Designing an antibody Fv against MJ0123

The target is MJ0123, an uncharacterized protein from the archaeon Methanocaldococcus jannaschii. The site is a mostly helical surface that mixes glutamates and other polar residues with a few aromatic and aliphatic side chains. Every structure and binding effect described here is computed rather than measured.

Target sequence: MKINENKKDIKDIVNEILISLNINESINIEIKPMKQKIASFSFKTKTLRLNKYVVENFDEELLHYIILHELIHFKIKSINHGIKFENELRNYFSKNECDEIELKIIQKLI

Starting Fv: VH: EVQLVQSGAEVKKPGESLKISCKGSGYTFTRSRIGWVRQMPGKGLEWMGIINPSDSTTRYSPSFQGQVTISADKSISTAYLQWSSLKASDTAMYYCARRQSGSPYGLYFDYWGQGTLVTVSS VL: QSVLTQPPSVSGAPGQRVTISCTGSSSNIGAGLFVHWYQQLPGTAPKLLIYGDNQRPSGVPDRFSGSKSGTSASLAITGLQSEDEADYYCQSSDGSGDYIVFGGGTKLTVL

Predicted structure:
């Protein structure tokens, strides 16, 4: 089921992001078909869910962005994209890079 | 391992054009961005801009917008810095530097080229 | 003028500890943006020394350490050696993250 030889294991990507965000808690990772979302995080079960199509078809930068986005919400305990969320995200991607990545994500979903 | 190898030193006159290169090896070129940094003689480091070789999207420091062109040819793993008309004030060392896409700690340069000295004098 | 301010020079004797400061503002370091550090040995390209405030890449000795507090970051070098004589630069971004910003640099002299 390997897509290509250059792609990092999804668990390694998640672990790198957890470390850089200084999140010391263990989380569960689920990869499954999803119709309405590309990713989600359950605070109750500490589960990161990733859309199977996304994991299989998106490049590492897009995956990093998607995973980071969800894990920042976990770190700050908020679903809002306020100043706390933006400050965390800005450490990893410039504002222009976020815009570029989000456009690429939209384009790959249509 | 990871290497960025830059083109050799250049001696030019004001008004001449110039294109210098930065060839990456030991990694997947399109999975990283390439930044350009100027160091004037005896001075510090100045960020000029950055390119994503995978799609050629480019961003410039305000000080360098319209002054240089950054480009890449991903088929040969090479980034370029280019002037259409050099000035004496362009005399400096120019470094390329790699920034991994999706880096867990963000906006830093993990590998640097050896530098290209550009001397512009009458 | 650099947005990130470093002392122009620092000095220390072999075996001593020195620190190099990098002072920003509430819009960059004070907003929680990462600070990175580079070493530039005489006549050479910069080399990554510290990233993400306090992370050491493989091959960098643990006598180099980084920290950040308030609007300032600090590079500490313990057990100072003659080969540490170099220029040191901090680096962050502006508040938007679109622009890379280097400090003005600090020349370290080993006495």
């Amino acid at each position: 089921m390997k897509i290509n030889e250059n792609k990092k294991d999804i668990k390694d990507i998640v672990n790198e992001i957890l470390i850089s965000l200084n999140i010391n808690e263990s989380i569960n990772i689920e990869i499954k078909p999803m119709k309405q979302k590309i990713a989600s995080f359950s605070f109750k079960t500490k589960t990161l869910r990733l859309n199977k199509y996304v994991v299989e078809n998106f490049d590492e930068e897009l995956l990093h962005y998607i995973i980071l986005h969800e894990l920042i919400h976990f770190k700050i305990k908020s679903i809002n994209h306020g100043i706390k969320f933006e400050n965390e995200l800005r450490n990893y991607f410039s504002k222009n890079e976020c815009d570029e990545i989000e456009l690429k994500i939209i384009q790959k979903l249509i | 391992e990871v290497q960025l190898v830059q083109s050799g030193a250049e001696v030019k006159k004001p008004g001449e054009s110039l294109k210098i290169s930065c060839k990456g090896s030991g990694y997947t070129f399109t999975r990283s961005r390439i930044g350009w940094v100027r160091q004037m003689p005896g001075k510090g480091l100045e960020w000029m801009g950055i390119i994503n070789p995978s799609d050629s999207t480019t961003r410039y420091s305000p000080s360098f917008q319209g002054q240089v062109t950054i480009s890449a040819d991903k088929s040969i793993s090479t980034a370029y810095l280019q002037w259409s008309s050099l000035k004496a004030s362009d005399t400096a060392m120019y470094y390329c530097a790699r920034r991994q896409s999706g880096s867990p700690y963000g906006l830093y340069f993990d590998y640097w080229g050896q530098g290209t000295l550009v001397t512009v004098s009458s | 003028q650099s947005v990130l301010t470093q002392p122009p020079s620092v000095s220390g004797a072999p075996g001593q500890r020195v620190t190099i400061s990098c002072t920003g503002s509430s819009s960059n370091i004070g907003a929680g943006l990462f600070v990175h550090w580079y070493q530039q040995l005489p006549g050479t390209a910069p080399k990554l020394l510290i990233y993400g405030d306090n992370q050491r890449p493989s091959g960098v000795p643990d006598r180099f350490s980084g920290s950040k507090s308030g609007t300032s970051a600090s590079l500490a070098i313990t057990g100072l050696q003659s080969e540490d004589e170099a220029d040191y630069y901090c680096q962050s971004s502006d508040g938007s993250g679109d622009y890379i910003v280097f400090g003005g640099g600090t020349k370290l002299t080993v006495l």

Binder residues carry H: or L: for the heavy or light chain, and target residues have no prefix. Numbering is sequential along each chain and follows no antibody scheme.

In the starting model, H:Arg31 forms a salt bridge with Glu60, H:Arg33 with Glu61 and Glu97, H:Arg99 with Glu97, and H:Asp55 with Lys104. CDR-H3 also reaches Glu16, Ser20 and His64, while the light chain lies along the stretch from Arg90 to Asn96. Each mutant is built on, and compared with, the best design so far, called the working design.

1. What do H:R99N, H:G102W and H:S103V do in CDR-H3? Prediction: They are expected to impair binding. The tryptophan lies against Glu61, His64, Tyr65 and Phe93, where glycine offered a backbone hydrogen bond to His64, and the valine only grazes Tyr92. The pose shifts, however, and the salt bridges from H:Arg99 to Glu97 and from H:Arg33 to Glu61 disappear. The added packing may not repay the lost charge pairing.

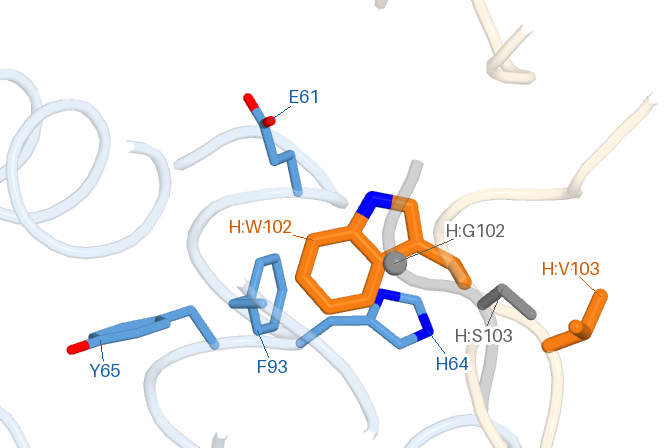
H:G102W and H:S103V with Glu61, His64, Tyr65 and Phe93, showing old side chains in gray, new ones in orange and target residues in blue. These views use one predicted model apiece and draw its polar contacts as dashes; the description keeps to bonds found in a majority of the models.

2. How does the Fv fare with H:R31T and H:R33Y in CDR-H1, plus L:D98Y in CDR-L3? Prediction: Computed affinity falls sharply, and the mutant cannot be placed reliably on the target. The swaps remove the arginines that pair with Glu60, Glu61 and Glu97, along with the aspartate that hydrogen-bonds to Lys95 and Asn96. Any of these losses could be responsible.

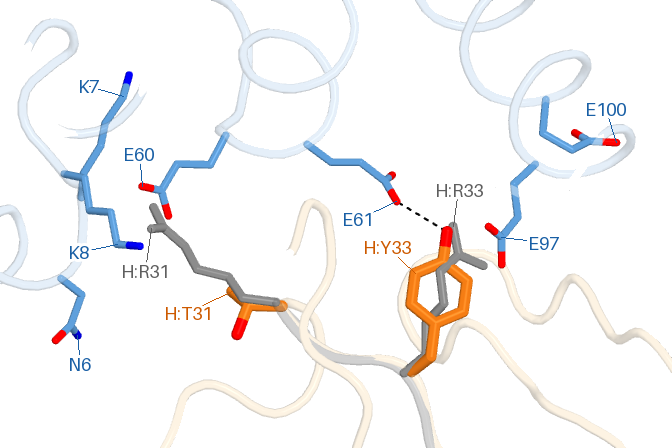
H:R33Y and H:R31T, with target residues including Glu60, Glu61, Glu97 and Glu100.

3. What follows from H:R33N, H:G102H and the CDR-L1 swap L:F34W? Prediction: This is expected to be a much weaker binder, and its pose is uncertain. Asparagine cannot reproduce the salt bridges of H:Arg33. The other swaps add bulk where H:Gly102 meets His64 and L:Phe34 meets Asn91 and Tyr92, but their share of the effect is unknown.

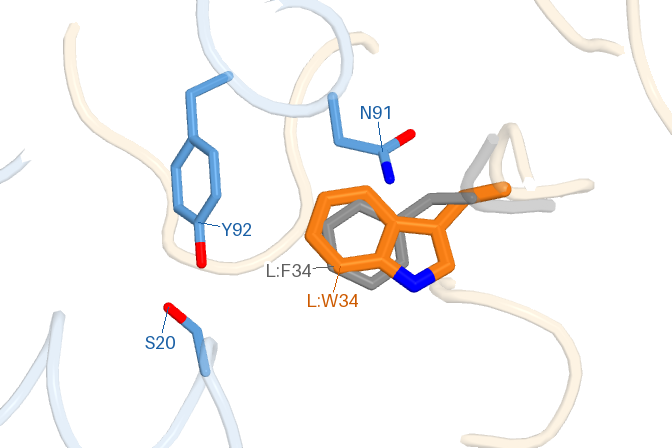
L:F34W with Ser20, Asn91 and Tyr92.

4. What if H:R99N comes with L:G97K in CDR-L3? Prediction: Modelled binding is far weaker, with no dependable pose. The arginine that pairs with Glu97 is removed again, and lysine replaces a glycine that skims Arg90 and Ser94. Crowding or repulsion near Arg90 could compound the loss of the salt bridge.

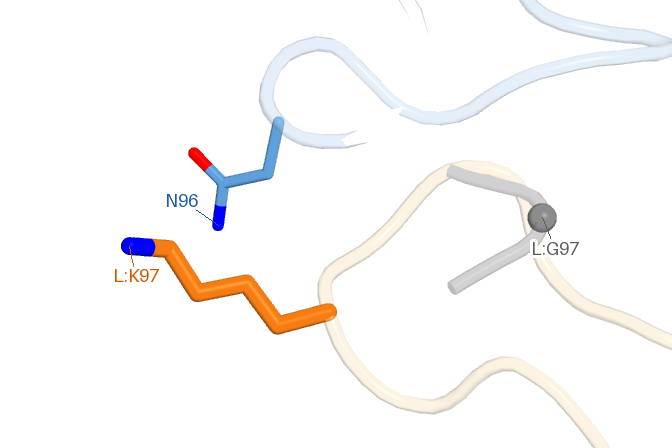
L:G97K with Asn96, the earlier binder superimposed on the mutant's pose.

5. How do H:G106V and H:L107T, further along CDR-H3, affect binding? Prediction: The mutant is inferior by the score, so the starting Fv remains the working design. Valine settles against Tyr92, which glycine hardly reached, while threonine stays as loosely engaged as the leucine was. New contacts form with Asn4 and Glu100, but H:Ser101 lets go of Glu61 and H:Tyr105 leaves Ser20. The local gain seems to cost the rest of the loop its fit.

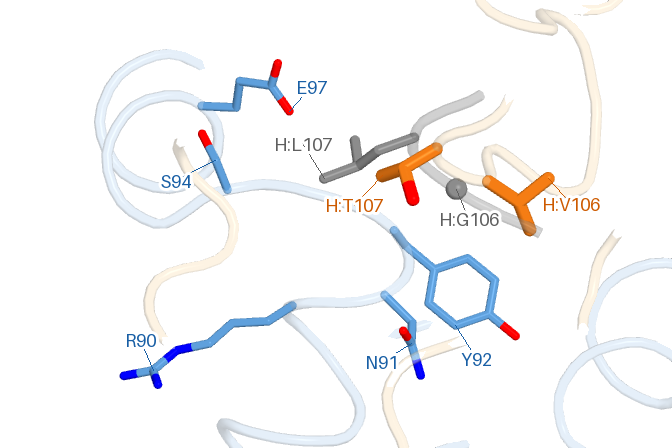
H:L107T and H:G106V with Arg90, Asn91, Tyr92, Ser94 and Glu97.

6. What happens when H:P104E and H:L107R put charges into CDR-H3? Prediction: Computed affinity rises slightly, and both swaps enter the working design. The arginine hydrogen-bonds to the Arg90 backbone and lies along Tyr92, Phe93 and Ser94, a stretch that leucine only brushed. The glutamate keeps proline's contacts with Glu16 and Ser20, adds Ile17 and forms a salt bridge with Lys8. Its charge also sits close to that of Glu16, which may limit the benefit.

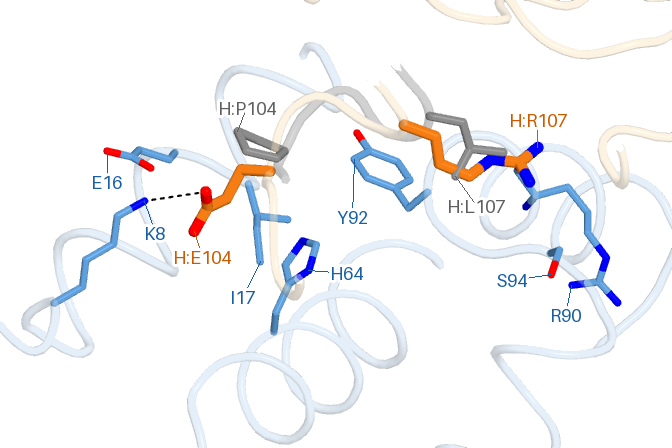
H:P104E and H:L107R with Lys8, Glu16, Ile17, His64, Arg90, Tyr92 and Ser94.

7. Where does H:R59I in CDR-H2 lead when joined by L:F34Q and L:S96Q? Prediction: Modelled binding is about the same, and the swaps are not kept. Isoleucine rests on Asn96 and Glu97, where arginine had only a glancing contact with Asn96. L:Gln34 retains the backbone hydrogen bond to Asn91 but gives up the ring's packing against Ser20 and Tyr92, and L:Gln96 scarcely meets Arg90, like the serine before it. Gains and losses, here and elsewhere, appear to cancel.

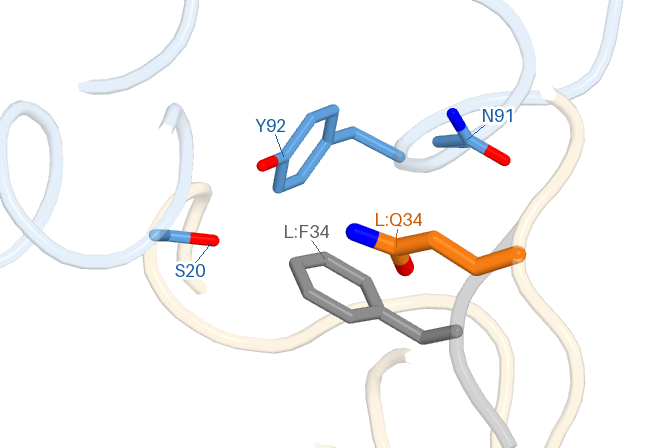
L:F34Q with Ser20, Asn91 and Tyr92.

8. What is the effect of H:T57R in CDR-H2 together with H:E104T? Prediction: Computed affinity is essentially unchanged, and the working design stands. H:Arg57 replaces a hydrogen bond to Glu100 with a salt bridge, but H:Arg33 loses its own bridge to that glutamate. H:Thr104 still contacts Glu16 and Ser20, shedding both the like-charge encounter with Glu16 and the pairing with Lys8. Each looks like a roughly even trade.

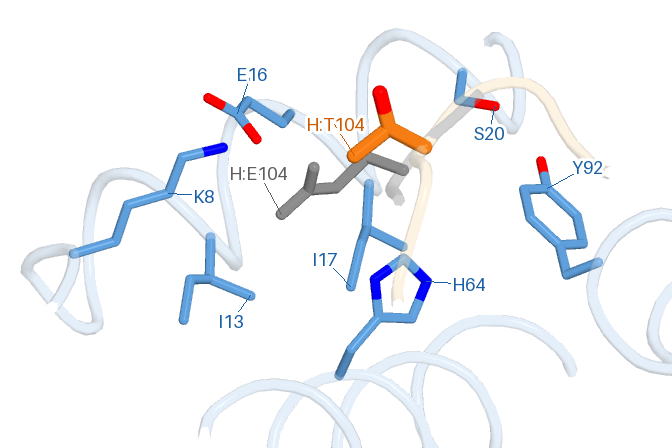
H:E104T, with target residues including Lys8, Glu16, Ile17 and Ser20.

9. How does the design respond to H:E104S, H:R107N and L:G32D? Prediction: The swaps are expected to impair binding severely, and no trustworthy pose emerges. Asparagine lacks the reach of H:Arg107 along Tyr92 to Ser94, and aspartate adds a charged side chain where the L:Gly32 backbone bonds to Asn91. Since H:104 has already accommodated proline and threonine, those other swaps are the likelier causes.

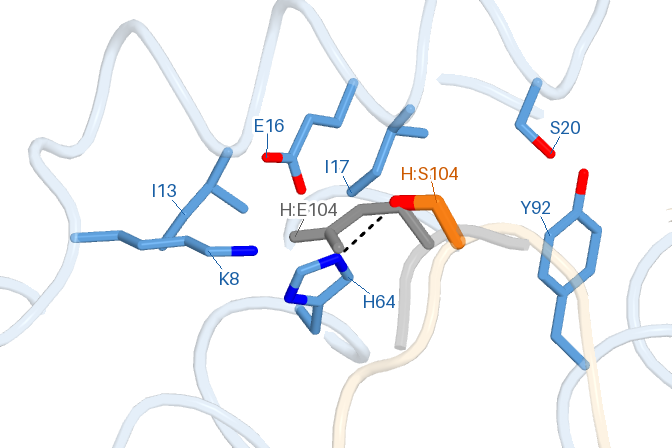
H:E104S, with target residues including Lys8, Glu16, Ile17 and Ser20.

10. What comes of H:S101N, H:G102R and H:Y105F, all in CDR-H3? Prediction: Modelled binding is stronger, and this mutant becomes the working design. In place of glycine's backbone bond to His64, H:Arg102 forms a salt bridge with Glu16 and leans on Ile13 and Glu60. H:Phe105 extends the ring's contact from Ser20 to Ile19, while H:Asn101 stays against Glu61 without serine's hydrogen bond. A long, positive side chain plausibly suits these acidic surroundings, though its contribution is not isolated.

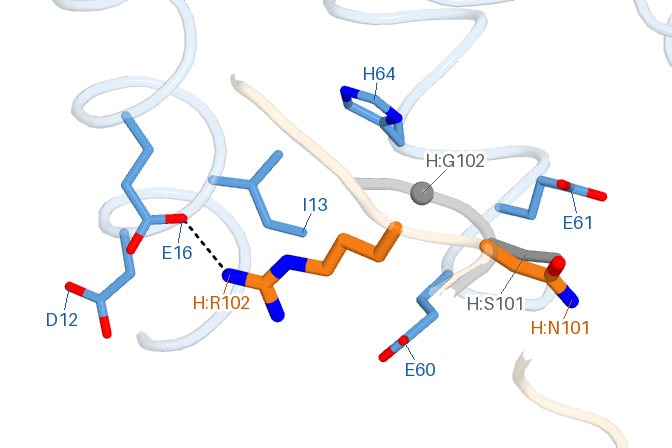
H:G102R and H:S101N with Asp12, Ile13, Glu16, Glu60, Glu61 and His64.

11. What do H:T57S and H:S103P change? Prediction: The mutant is superior by the score, and both swaps are carried forward. Proline nestles against His64, Tyr92 and Phe93, an aromatic patch that serine hardly used. Its ring supplies nonpolar surface and may also steady the loop. H:Ser57 keeps threonine's hydrogen bond to Glu100, without the packing.

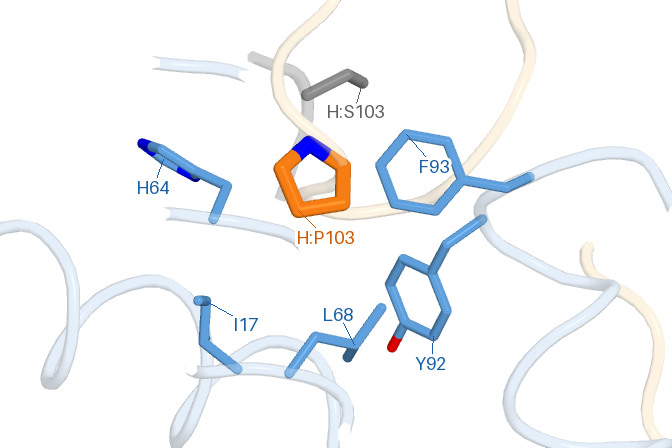
H:S103P with Ile17, His64, Leu68, Tyr92 and Phe93.

12. How do the hydrophobic swaps L:S27I in CDR-L1 and L:S96W in CDR-L3 play out? Prediction: Computed affinity falls. Neither serine did much at the interface, whereas the isoleucine's backbone bonds to Arg90 and the tryptophan covers Glu86, Arg90, Ser94 and Lys95. Meanwhile the heavy chain gains contacts near the target's N-terminus but loses others with Glu16, Glu100 and Lys104. That exchange may be unfavorable, although the contacts alone do not clearly explain the result.

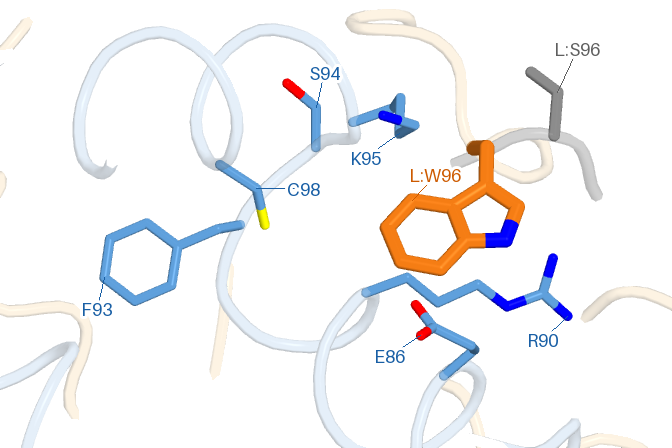
L:S96W with Glu86, Arg90, Phe93, Ser94, Lys95 and Cys98.

13. What about H:R31T, L:G32D and L:G95Q? Prediction: The mutant is expected to be a far weaker binder, and its placement is unresolved. Threonine cannot form the salt bridge to Glu60, and side chains appear at L:Gly32, beside Asn91, and at L:Gly95, which had no lasting contact. H:R31T and L:G32D have each accompanied a large predicted loss before, which casts suspicion on both.

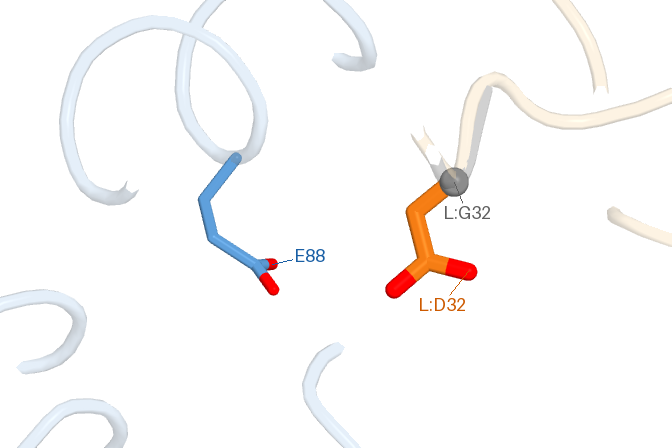
L:G32D with Glu88.

14. What results from L:L33Q in CDR-L1 with L:G95V and L:G97S in CDR-L3? Prediction: The swaps are expected to improve binding, and all join the working design. Glutamine preserves leucine's packing against Asn91 and adds hydrogen bonds to the backbones of Asn87 and Asn91. L:Val95 now engages Arg90 through packing and a backbone hydrogen bond, while L:Ser97 makes no stable contact. Modest side chains and added hydrogen bonds seem to fit this helix.

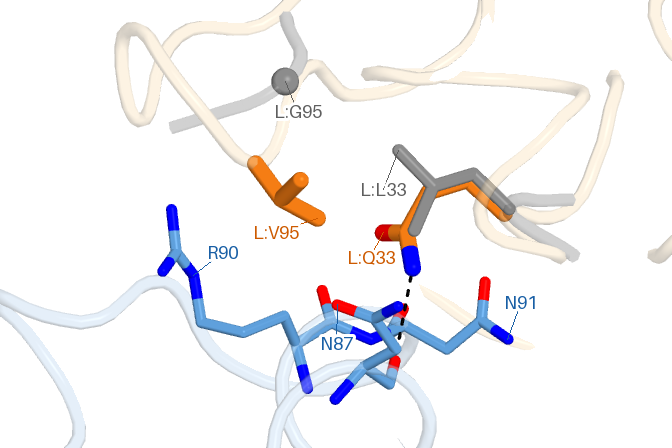
L:L33Q and L:G95V with Asn87, Arg90 and Asn91.

15. What happens with the aromatic swaps H:R33H, H:S57Y and L:Q33Y? Prediction: Computed affinity falls steeply, leaving no credible pose. Histidine is shorter than arginine and mostly neutral, so it is probably a poor partner for Glu61 and Glu97. The tyrosines replace a small residue near Glu100 and the glutamine that bonds to Asn87 and Asn91, and either could add to the loss.

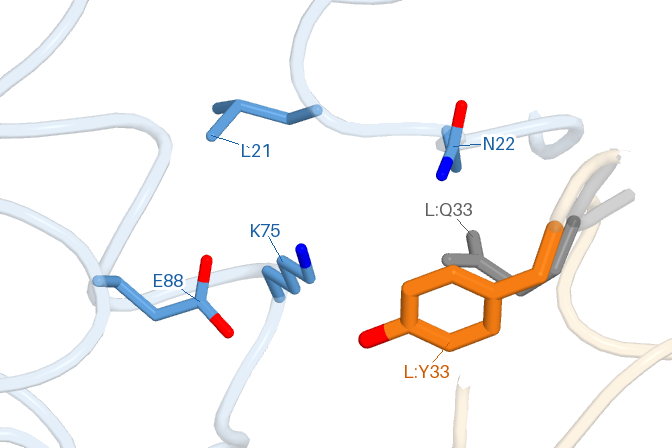
L:Q33Y with Leu21, Asn22, Lys75 and Glu88, the earlier binder superimposed on the mutant's pose.

16. How does a mutant with H:R59N, L:Q33S and L:S93Q compare? Prediction: It is far inferior by the score, and its position on the target is uncertain. Serine is probably too short for the hydrogen bonds of L:Gln33, yet leucine served there without them. Changes at H:Arg59, against Asn96, and at L:Ser93, at the edge of Arg90, may also matter. The contacts do not account for so large a drop.

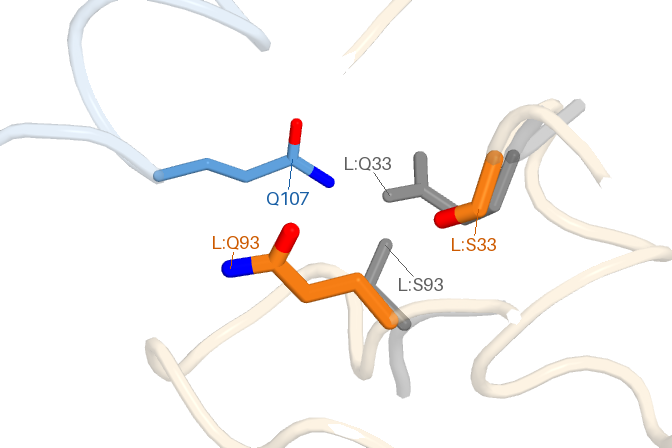
L:Q33S and L:S93Q with Gln107, the earlier binder superimposed on the mutant's pose.

17. What do H:R59Y and H:F105T do together? Prediction: Modelled binding is slightly weaker, and the swaps are set aside. Tyrosine sits against Asn96 as arginine did, while threonine keeps Ser20 but no longer reaches Ile19. H:Arg102 also slips off Ile13 and H:Pro103 off His64, so looser CDR-H3 packing may outweigh new hydrogen bonds to the Glu5 and Tyr92 backbones.

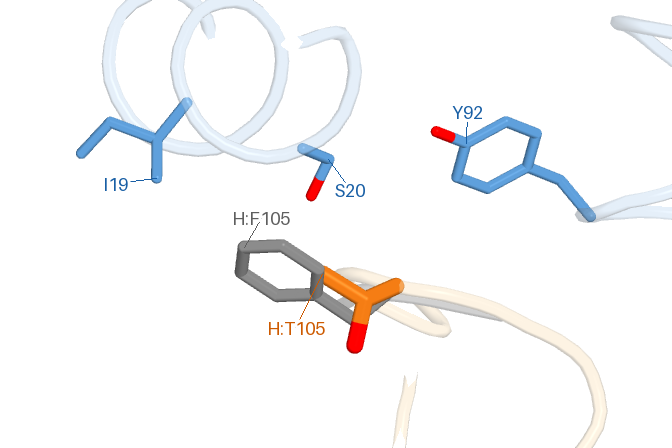
H:F105T with Ile19, Ser20 and Tyr92.

The best design overall is mutant 14, which has a confidently modelled interface and is predicted to bind far more strongly than the starting Fv. It carries H:T57S, H:S101N, H:G102R, H:S103P, H:P104E, H:Y105F, H:L107R, L:L33Q, L:G95V and L:G97S.

Final Fv: VH: EVQLVQSGAEVKKPGESLKISCKGSGYTFTRSRIGWVRQMPGKGLEWMGIINPSDSSTRYSPSFQGQVTISADKSISTAYLQWSSLKASDTAMYYCARRQNRPEFGRYFDYWGQGTLVTVSS VL: QSVLTQPPSVSGAPGQRVTISCTGSSSNIGAGQFVHWYQQLPGTAPKLLIYGDNQRPSGVPDRFSGSKSGTSASLAITGLQSEDEADYYCQSSDVSSDYIVFGGGTKLTVL

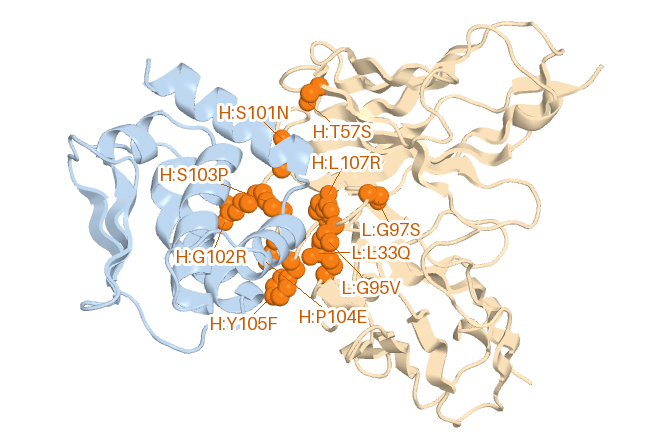
The final complex, with the target in pale blue, the binder in pale orange and side chains that differ from the start as orange spheres.

What does this target want from a binder? The swaps come in groups, so preferences at single positions are inferences. Above all, the predictions favor arginines facing the glutamates: H:Arg31 for Glu60, H:Arg33 for Glu61 and Glu97, H:Arg99 for Glu97 and H:Arg102 for Glu16. They also favor close CDR-H3 packing, with proline at H:103 against His64, Tyr92 and Phe93, an aromatic ring at H:105 beside Ile19 and Ser20, and a long arginine at H:107 along Tyr92 to Ser94.

In the light chain, the favored arrangement surrounds Arg90 and Asn91 with glycine at L:32, a hydrogen-bonding glutamine at L:33 and a compact valine at L:95, while L:Asp98 pairs with Arg90 and bonds to the Lys95 and Asn96 backbones. H:57, H:59 and H:104 each accept several kinds of side chain.

The predictions argue against replacing H:Arg31, H:Arg33 or H:Arg99, and against aspartate at L:32, since every mutant with one of those changes fares worse. They also discourage adding bulk simply to gain contact: the tryptophans at H:102 and L:96 touch more of the target, yet both mutants lose established contacts elsewhere and are predicted to bind more weakly.